Editing a minibinder against a DUF7344 domain-containing protein

The target is a DUF7344 domain-containing protein from Haladaptatus.

Target sequence: MTNSPNVSDDTTAQLDQIFDILAHNHRRHALSYLIARDDGVASITELLECVGESAPDGVTGDTDSESTKNLQLSLTHIHLPKMDAAGIIDYDTRSETAHYHETRRLEQYLALAEKIGVQG

Starting binder, the first template: SSKLSAADLLIAAFRAVRNMFKRNKDDAGETSEKSIERLFKQAAPQLSDHIDPDIVEEAIEAFKELI

Structure prediction before any mutation:
């Protein structure tokens, strides 16, 4: 059986990875949405809508279609693959869905960032 | 205008304090708790000035598990 999920000595490296994932607001918003789902699953369209709402409204002259395209490209080519490579989600490009893997330490720090962001 | 939110500052502070503790192996005369509080205030003074101190204290508590 292959299964070397032992990361006792790599716990600090996992923390570095978690903080790197949380360092971008679009990734934080996508994860907050996924965590709030009963099954931890969302389509790319749902994630795009969630992350697009966090962008500043009234962006000058920018059309929804072009802004949405740029956001969709970064979400699908950068953010979701990065979270998938970290083991935080499974990103299924065939079904265009993401599935969150419960990660208690990530949720702890994300919840703090959400609390402080509400005040700010 | 900038999009550097309080949440961005908090995560950056966690990373900065963690890096300082990785460098510093010597647990000299101060308790780990005091060292964390001092470094956190140093790394993110804007959080201390404008954010609910209860949330800042909660962040410090969560960070103690990294030590």
């Amino acid at each position: 059986m292959t299964n070397s999920p032992n990361v006792s000595d790599d716990t600090t490296a996992q923390l570095d990875q978690i903080f790197d994932i949380l360092a971008h607001n679009h990734r934080r918003h996508a994860l907050s949405y996924l965590i709030a789902r009963d099954d931890g699953v969302a389509s790319i369209t749902e994630l795009l809508e969630c992350v697009g709402e966090s962008a500043p409204d009234g962006v000058t002259g920018d059309t929804d279609s072009e802004s949405t395209k740029n956001l969709q490209l970064s979400l699908t080519h950068i953010h979701l693959p990065k979270m998938d490579a970290a083991g935080i989600i499974d990103y299924d490009t065939r079904s265009e869905t993401a599935h969150y893997h419960e990660t208690r330490r990530l949720e702890q720090y994300l919840a703090l960032a959400e609390k402080i962001g509400v005040q700010g | 205008s900038s999009k550097l939110s309080a949440a961005d500052l908090l995560i950056a502070a966690f990373r900065a304090v963690r890096n300082m503790f990785k460098r510093n192996k010597d647990d000299a005369g101060e308790t780990s708790e005091k060292s964390i509080e001092r470094l956190f205030k140093q790394a993110a003074p804007q959080l201390s000035d404008h954010i609910d101190p209860d949330i800042v204290e909660e962040a410090i508590e969560a960070f103690k598990e990294l030590i």

Every structure and change in binding described here is a computed prediction, not a measurement.

Q: The first candidate makes the edits E58N and E65W in the binder's fourth helix. What happens?

A: The result is a large predicted loss, and the template stays. Glu58 packs against the target's Leu112 and forms a salt bridge with Lys115, which neutral asparagine cannot do; Glu65 has no stable contact. The candidate has no reliable pose, so neither edit can be singled out.

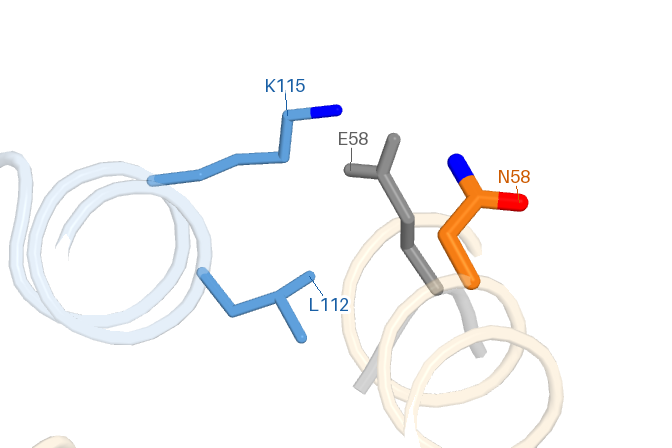
E58N by the target's Leu112 and Lys115, with the old side chain gray, the new one orange and target residues blue. The close-ups each come from a single predicted structure, whose polar contacts are dashed; only those that persist from model to model count as bonds in the text.

Q: What about S5A, in a loop, with K22R in the first helix?

A: This candidate is predicted to bind more weakly and is dropped. Ser5 only grazes the target's Arg28, while Lys22 pairs with Asp16. Arginine keeps the positive charge, but without a dependable pose the cause is unclear.

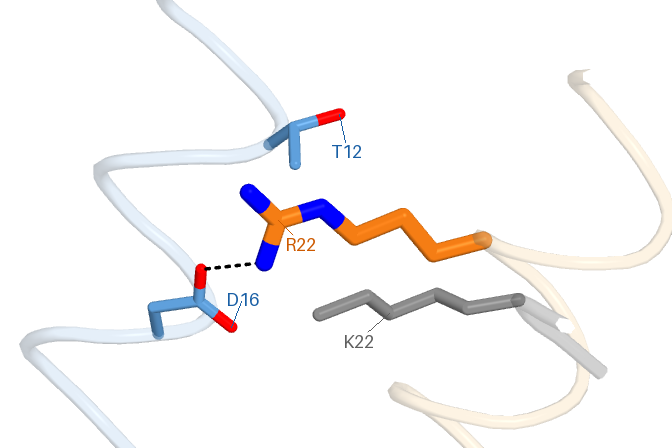
K22R by the target's Thr12 and Asp16.

Q: How do A7P and M20S fare in the first helix?

A: Predicted binding is about unchanged, so neither is kept. Ala7 touches the target's Ala113, and proline's ring also reaches Ile116 and Gly117. Neither residue at position 20 holds a target contact.

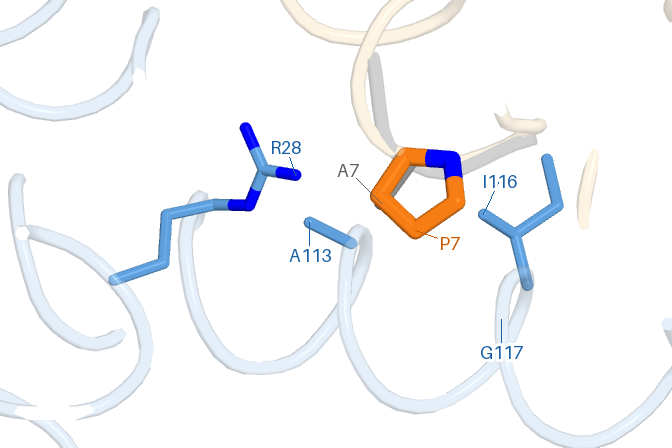
A7P among the target's Arg28, Ala113, Ile116 and Gly117.

Q: What follows from L10F in the first helix and A59V in the fourth?

A: A large predicted loss rules the pair out. Leu10 lies against the target's Leu112, Ala113 and Ile116, and Ala59 brushes Leu112. Both edits add bulk near the same spot, so crowding is plausible, though no trustworthy pose emerges to show it.

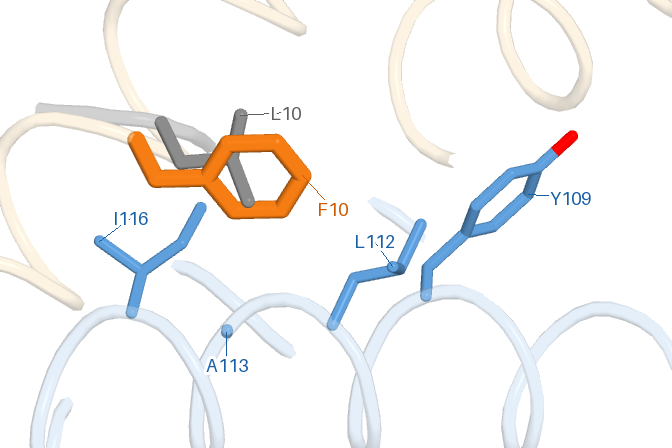
L10F among the target's Tyr109, Leu112, Ala113 and Ile116.

Q: What if A7P is paired with R18L, also in the first helix?

A: The candidate is predicted to bind more tightly and becomes the template. Arg18 packs against the target's Thr12, Asp16 and Phe19, with a hydrogen bond to Thr12's backbone and a salt bridge to Asp16. Leucine gives up those polar bonds, keeps the packing and adds Leu15, suggesting that this patch suits a hydrophobic side chain. Pro7 reaches as before, while the binder's Leu10 leaves the target's Ala113. The earlier neutral result with A7P points toward R18L without isolating it.

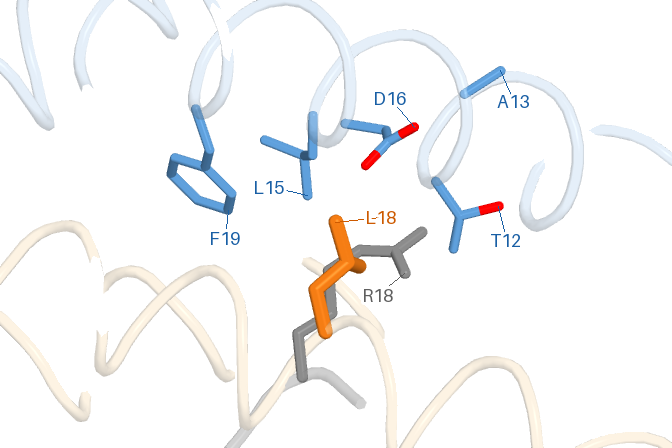
R18L among the target's Thr12, Ala13, Leu15, Asp16 and Phe19.

Q: Does the charge reversal E30R, in a loop, matter?

A: There is no clear predicted change, and the template stands. Neither side chain holds on to the target. Elsewhere, the binder's Phe63 meets the target's Tyr109, and the binder's Glu65 loses a salt bridge it makes in this template with the target's Arg105.

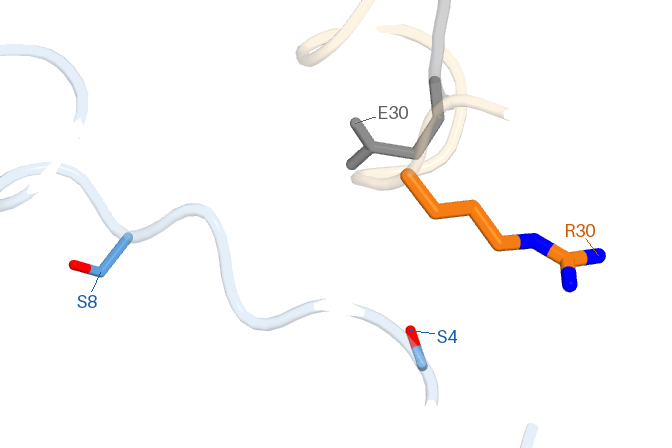
E30R with the target's Ser4 and Ser8.

Q: How does K25R in the first helix do with L39F in the second?

A: They bring a predicted gain, and both are carried forward. Lys25 pairs with the target's Asp9. Arginine, with its broader charged tip, keeps that bridge, packs against Ser8 and hydrogen-bonds to its backbone. Position 39 stays out of the interface, though it could act through the binder's fold, so credit is uncertain. The binder's Phe63 and Glu65 shift as they did with E30R.

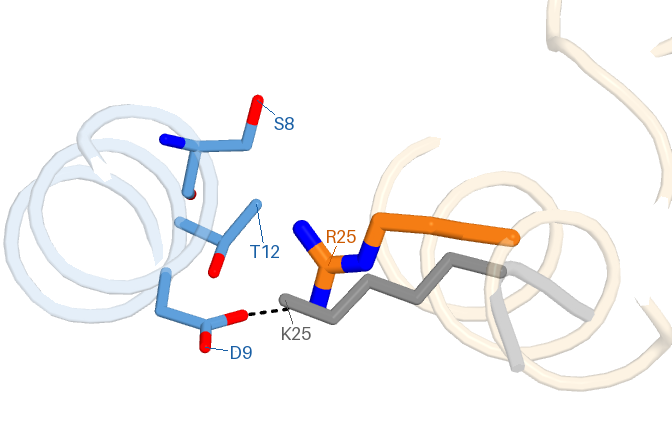
K25R by the target's Ser8, Asp9 and Thr12.

Q: What does F14L do in the first helix?

A: The candidate is predicted to bind more weakly, so Phe14 stays. Both side chains touch the target's Phe19 and Tyr109, but a flat ring probably fits these aromatic neighbours better. The binder's Phe63 also trades its packing against the target's Tyr109 for a backbone hydrogen bond.

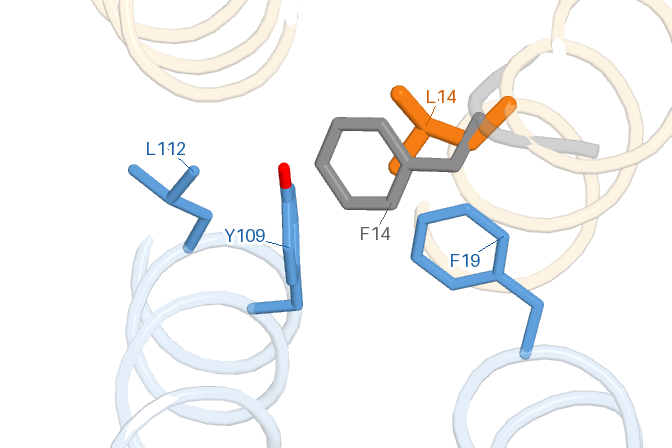
F14L by the target's Phe19, Tyr109 and Leu112.

Q: What comes of A6L with the reversal L18R, both in the first helix?

A: The predicted loss is large, and both are discarded. In the template, Ala6 touches the target's Ile116, and Leu18 covers Thr12, Leu15, Asp16 and Phe19. Returning a charge to that partly hydrophobic patch may be costly, but the candidate's pose is too uncertain to tell.

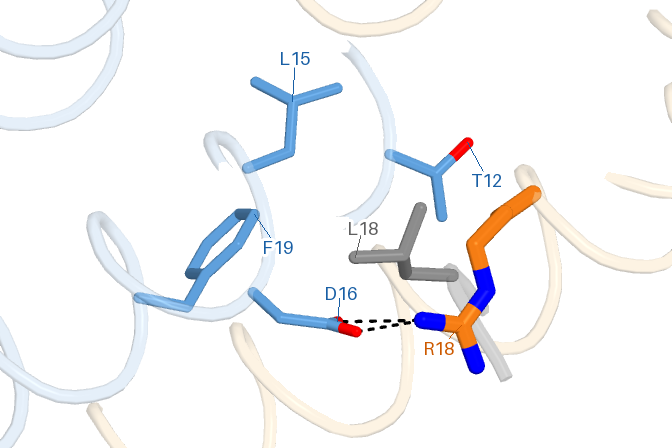
L18R among the target's Thr12, Leu15, Asp16 and Phe19.

Q: And A62L in the fourth helix?

A: This candidate is predicted to bind more tightly and takes over as the template. Alanine only skims the target's Tyr109 and Leu112, whereas leucine rests against Gln108 and Tyr109, apparently filling space that a methyl group leaves open.

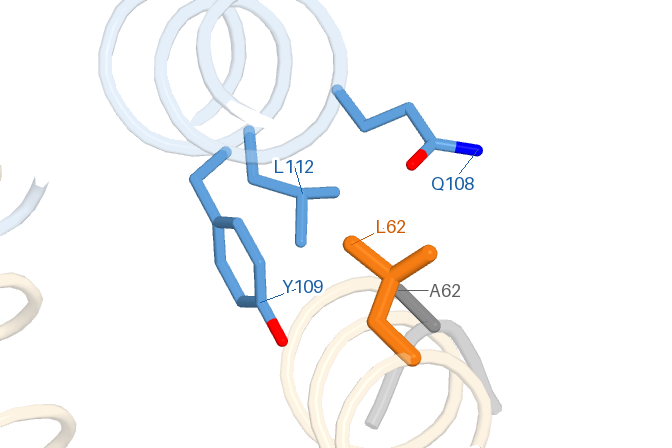
A62L by the target's Gln108, Tyr109 and Leu112.

Q: What is the effect of K22L in the first helix?

A: It gives a predicted loss, and lysine is retained. Leucine still touches the target's Thr12 but cannot form Lys22's salt bridge with Asp16, which likely explains the drop.

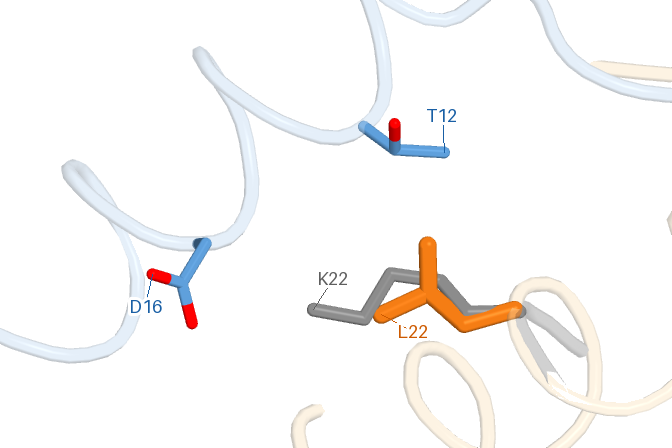
K22L beside the target's Thr12 and Asp16.

Q: How do A59E and L62F fare together in the fourth helix?

A: The pair is predicted to bind much more weakly and is set aside. Where Ala59 brushes the target's Leu112, glutamate packs against and hydrogen-bonds to Tyr109. Position 62 moves from the target's Gln108 and Tyr109 to Leu15 and Arg105. The binder's Pro7 and Ile55 lose the target's Ile116, and its Glu58 loses the target's Leu112. The larger side chains seem to displace the binder, though either could be responsible.

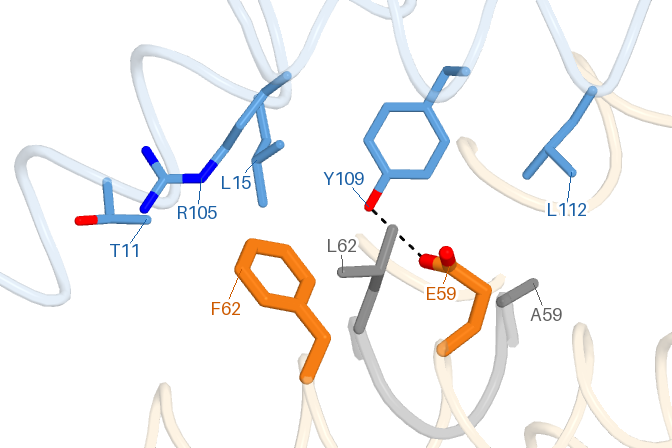
L62F and A59E, with the old binder laid onto the new pose, by the target's Thr11, Leu15, Arg105, Tyr109 and Leu112.

Q: What does F63Y do in the fourth helix?

A: A predicted loss leaves the template as it is. Both rings lie against the target's Phe19 and Tyr109, so the contacts offer no explanation. The hydroxyl may add unwelcome bulk or polarity.

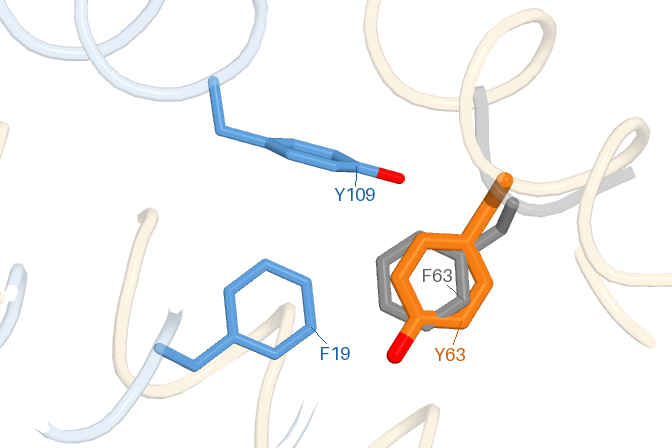
F63Y by the target's Phe19 and Tyr109.

Q: What about L10F on its own?

A: It produces a large predicted loss, so Leu10 remains. Leucine touches the target's Leu112 and Ile116, and phenylalanine adds Tyr109 and Ala113. Yet the binder's Ala6 loses the target's Ile116, and its Pro7 loses the target's Ala113. Despite new contacts from the fourth helix, the ring appears to wedge its neighbours away.

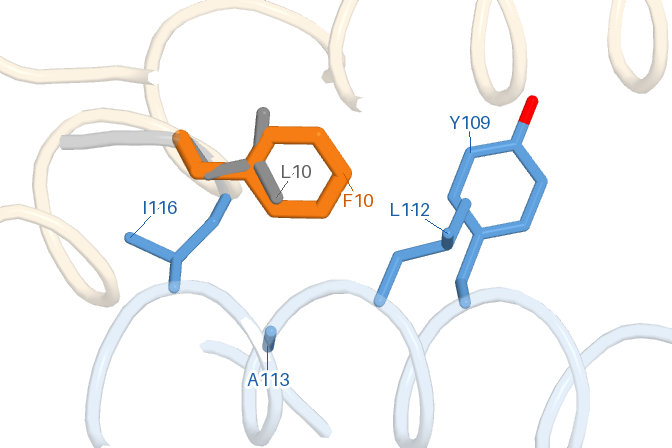
L10F with the target's Tyr109, Leu112, Ala113 and Ile116.

Q: How does F63L compare with the template?

A: It is a predicted gain and is adopted. Leucine lets go of the target's Phe19 but keeps Tyr109. The binder's Leu62 gains a backbone hydrogen bond with that tyrosine, and its Glu65 now hydrogen-bonds to the tyrosine too and touches the target's Leu15. A smaller side chain may let the fourth helix settle better, consistent with the predicted loss for F63Y.

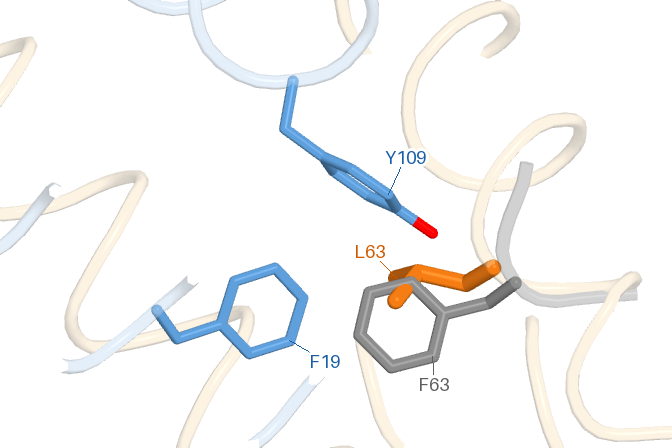
F63L by the target's Phe19 and Tyr109.

Q: What does A6L do by itself?

A: The candidate is predicted to bind more tightly and becomes the template. Like alanine, leucine touches the target's Ile116, probably covering more of it. The target's Gln119 now packs against the binder's Ile51 and makes backbone hydrogen bonds with its His50 and Asp52. This suggests that L18R drove the earlier paired loss, although the template has since changed.

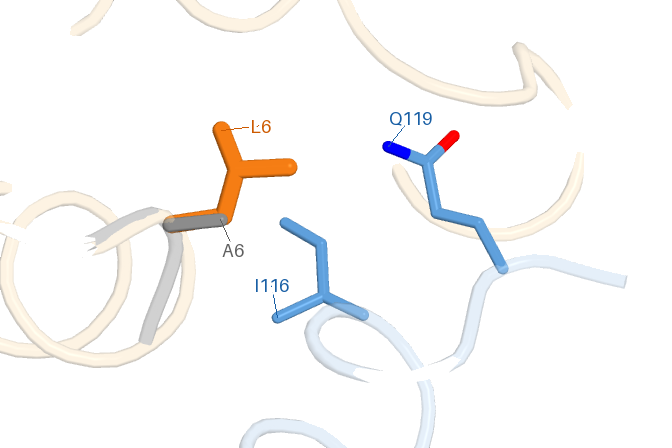
A6L by the target's Ile116 and Gln119.

This last template is the best design overall, carrying A6L, A7P, R18L, K25R, L39F, A62L and F63L. It has a confidently modelled interface and is predicted to bind much more tightly than the starting binder.

Final sequence: SSKLSLPDLLIAAFRAVLNMFKRNRDDAGETSEKSIERFFKQAAPQLSDHIDPDIVEEAIELLKELI

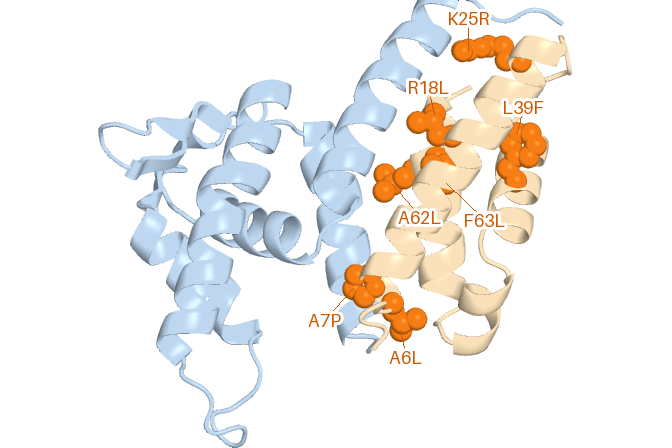
The final complex, with the target pale blue, the binder pale orange and side chains that differ from the start as orange spheres.

For this target, the predictions favor closely fitted hydrophobic side chains on the binder's first and fourth helices. Leu6, Pro7, Leu10 and Ile55 cover the target's surface from Leu112 to Gly117. Aromatic Phe14 meets the target's Phe19 and Tyr109, Leu18 suits the patch around the target's Leu15, and Leu62 and Leu63 flank its Tyr109.

Complementary charges surround this core. The binder's Arg15, Lys22 and Arg25 pair with the target's Asp20, Asp16 and Asp9, while its Asp8, Glu58 and Glu65 pair with the target's Arg28, Lys115 and Arg105. Of these, only Lys22 is tested by a lone edit.

On the binder, the predictions argue against aromatic rings at 10 and 63, shrinking Phe14 to leucine, and removing the charge at 22. Less certainly, since the evidence comes from paired edits, they disfavor arginine at 18, larger residues at 59 and phenylalanine at 62.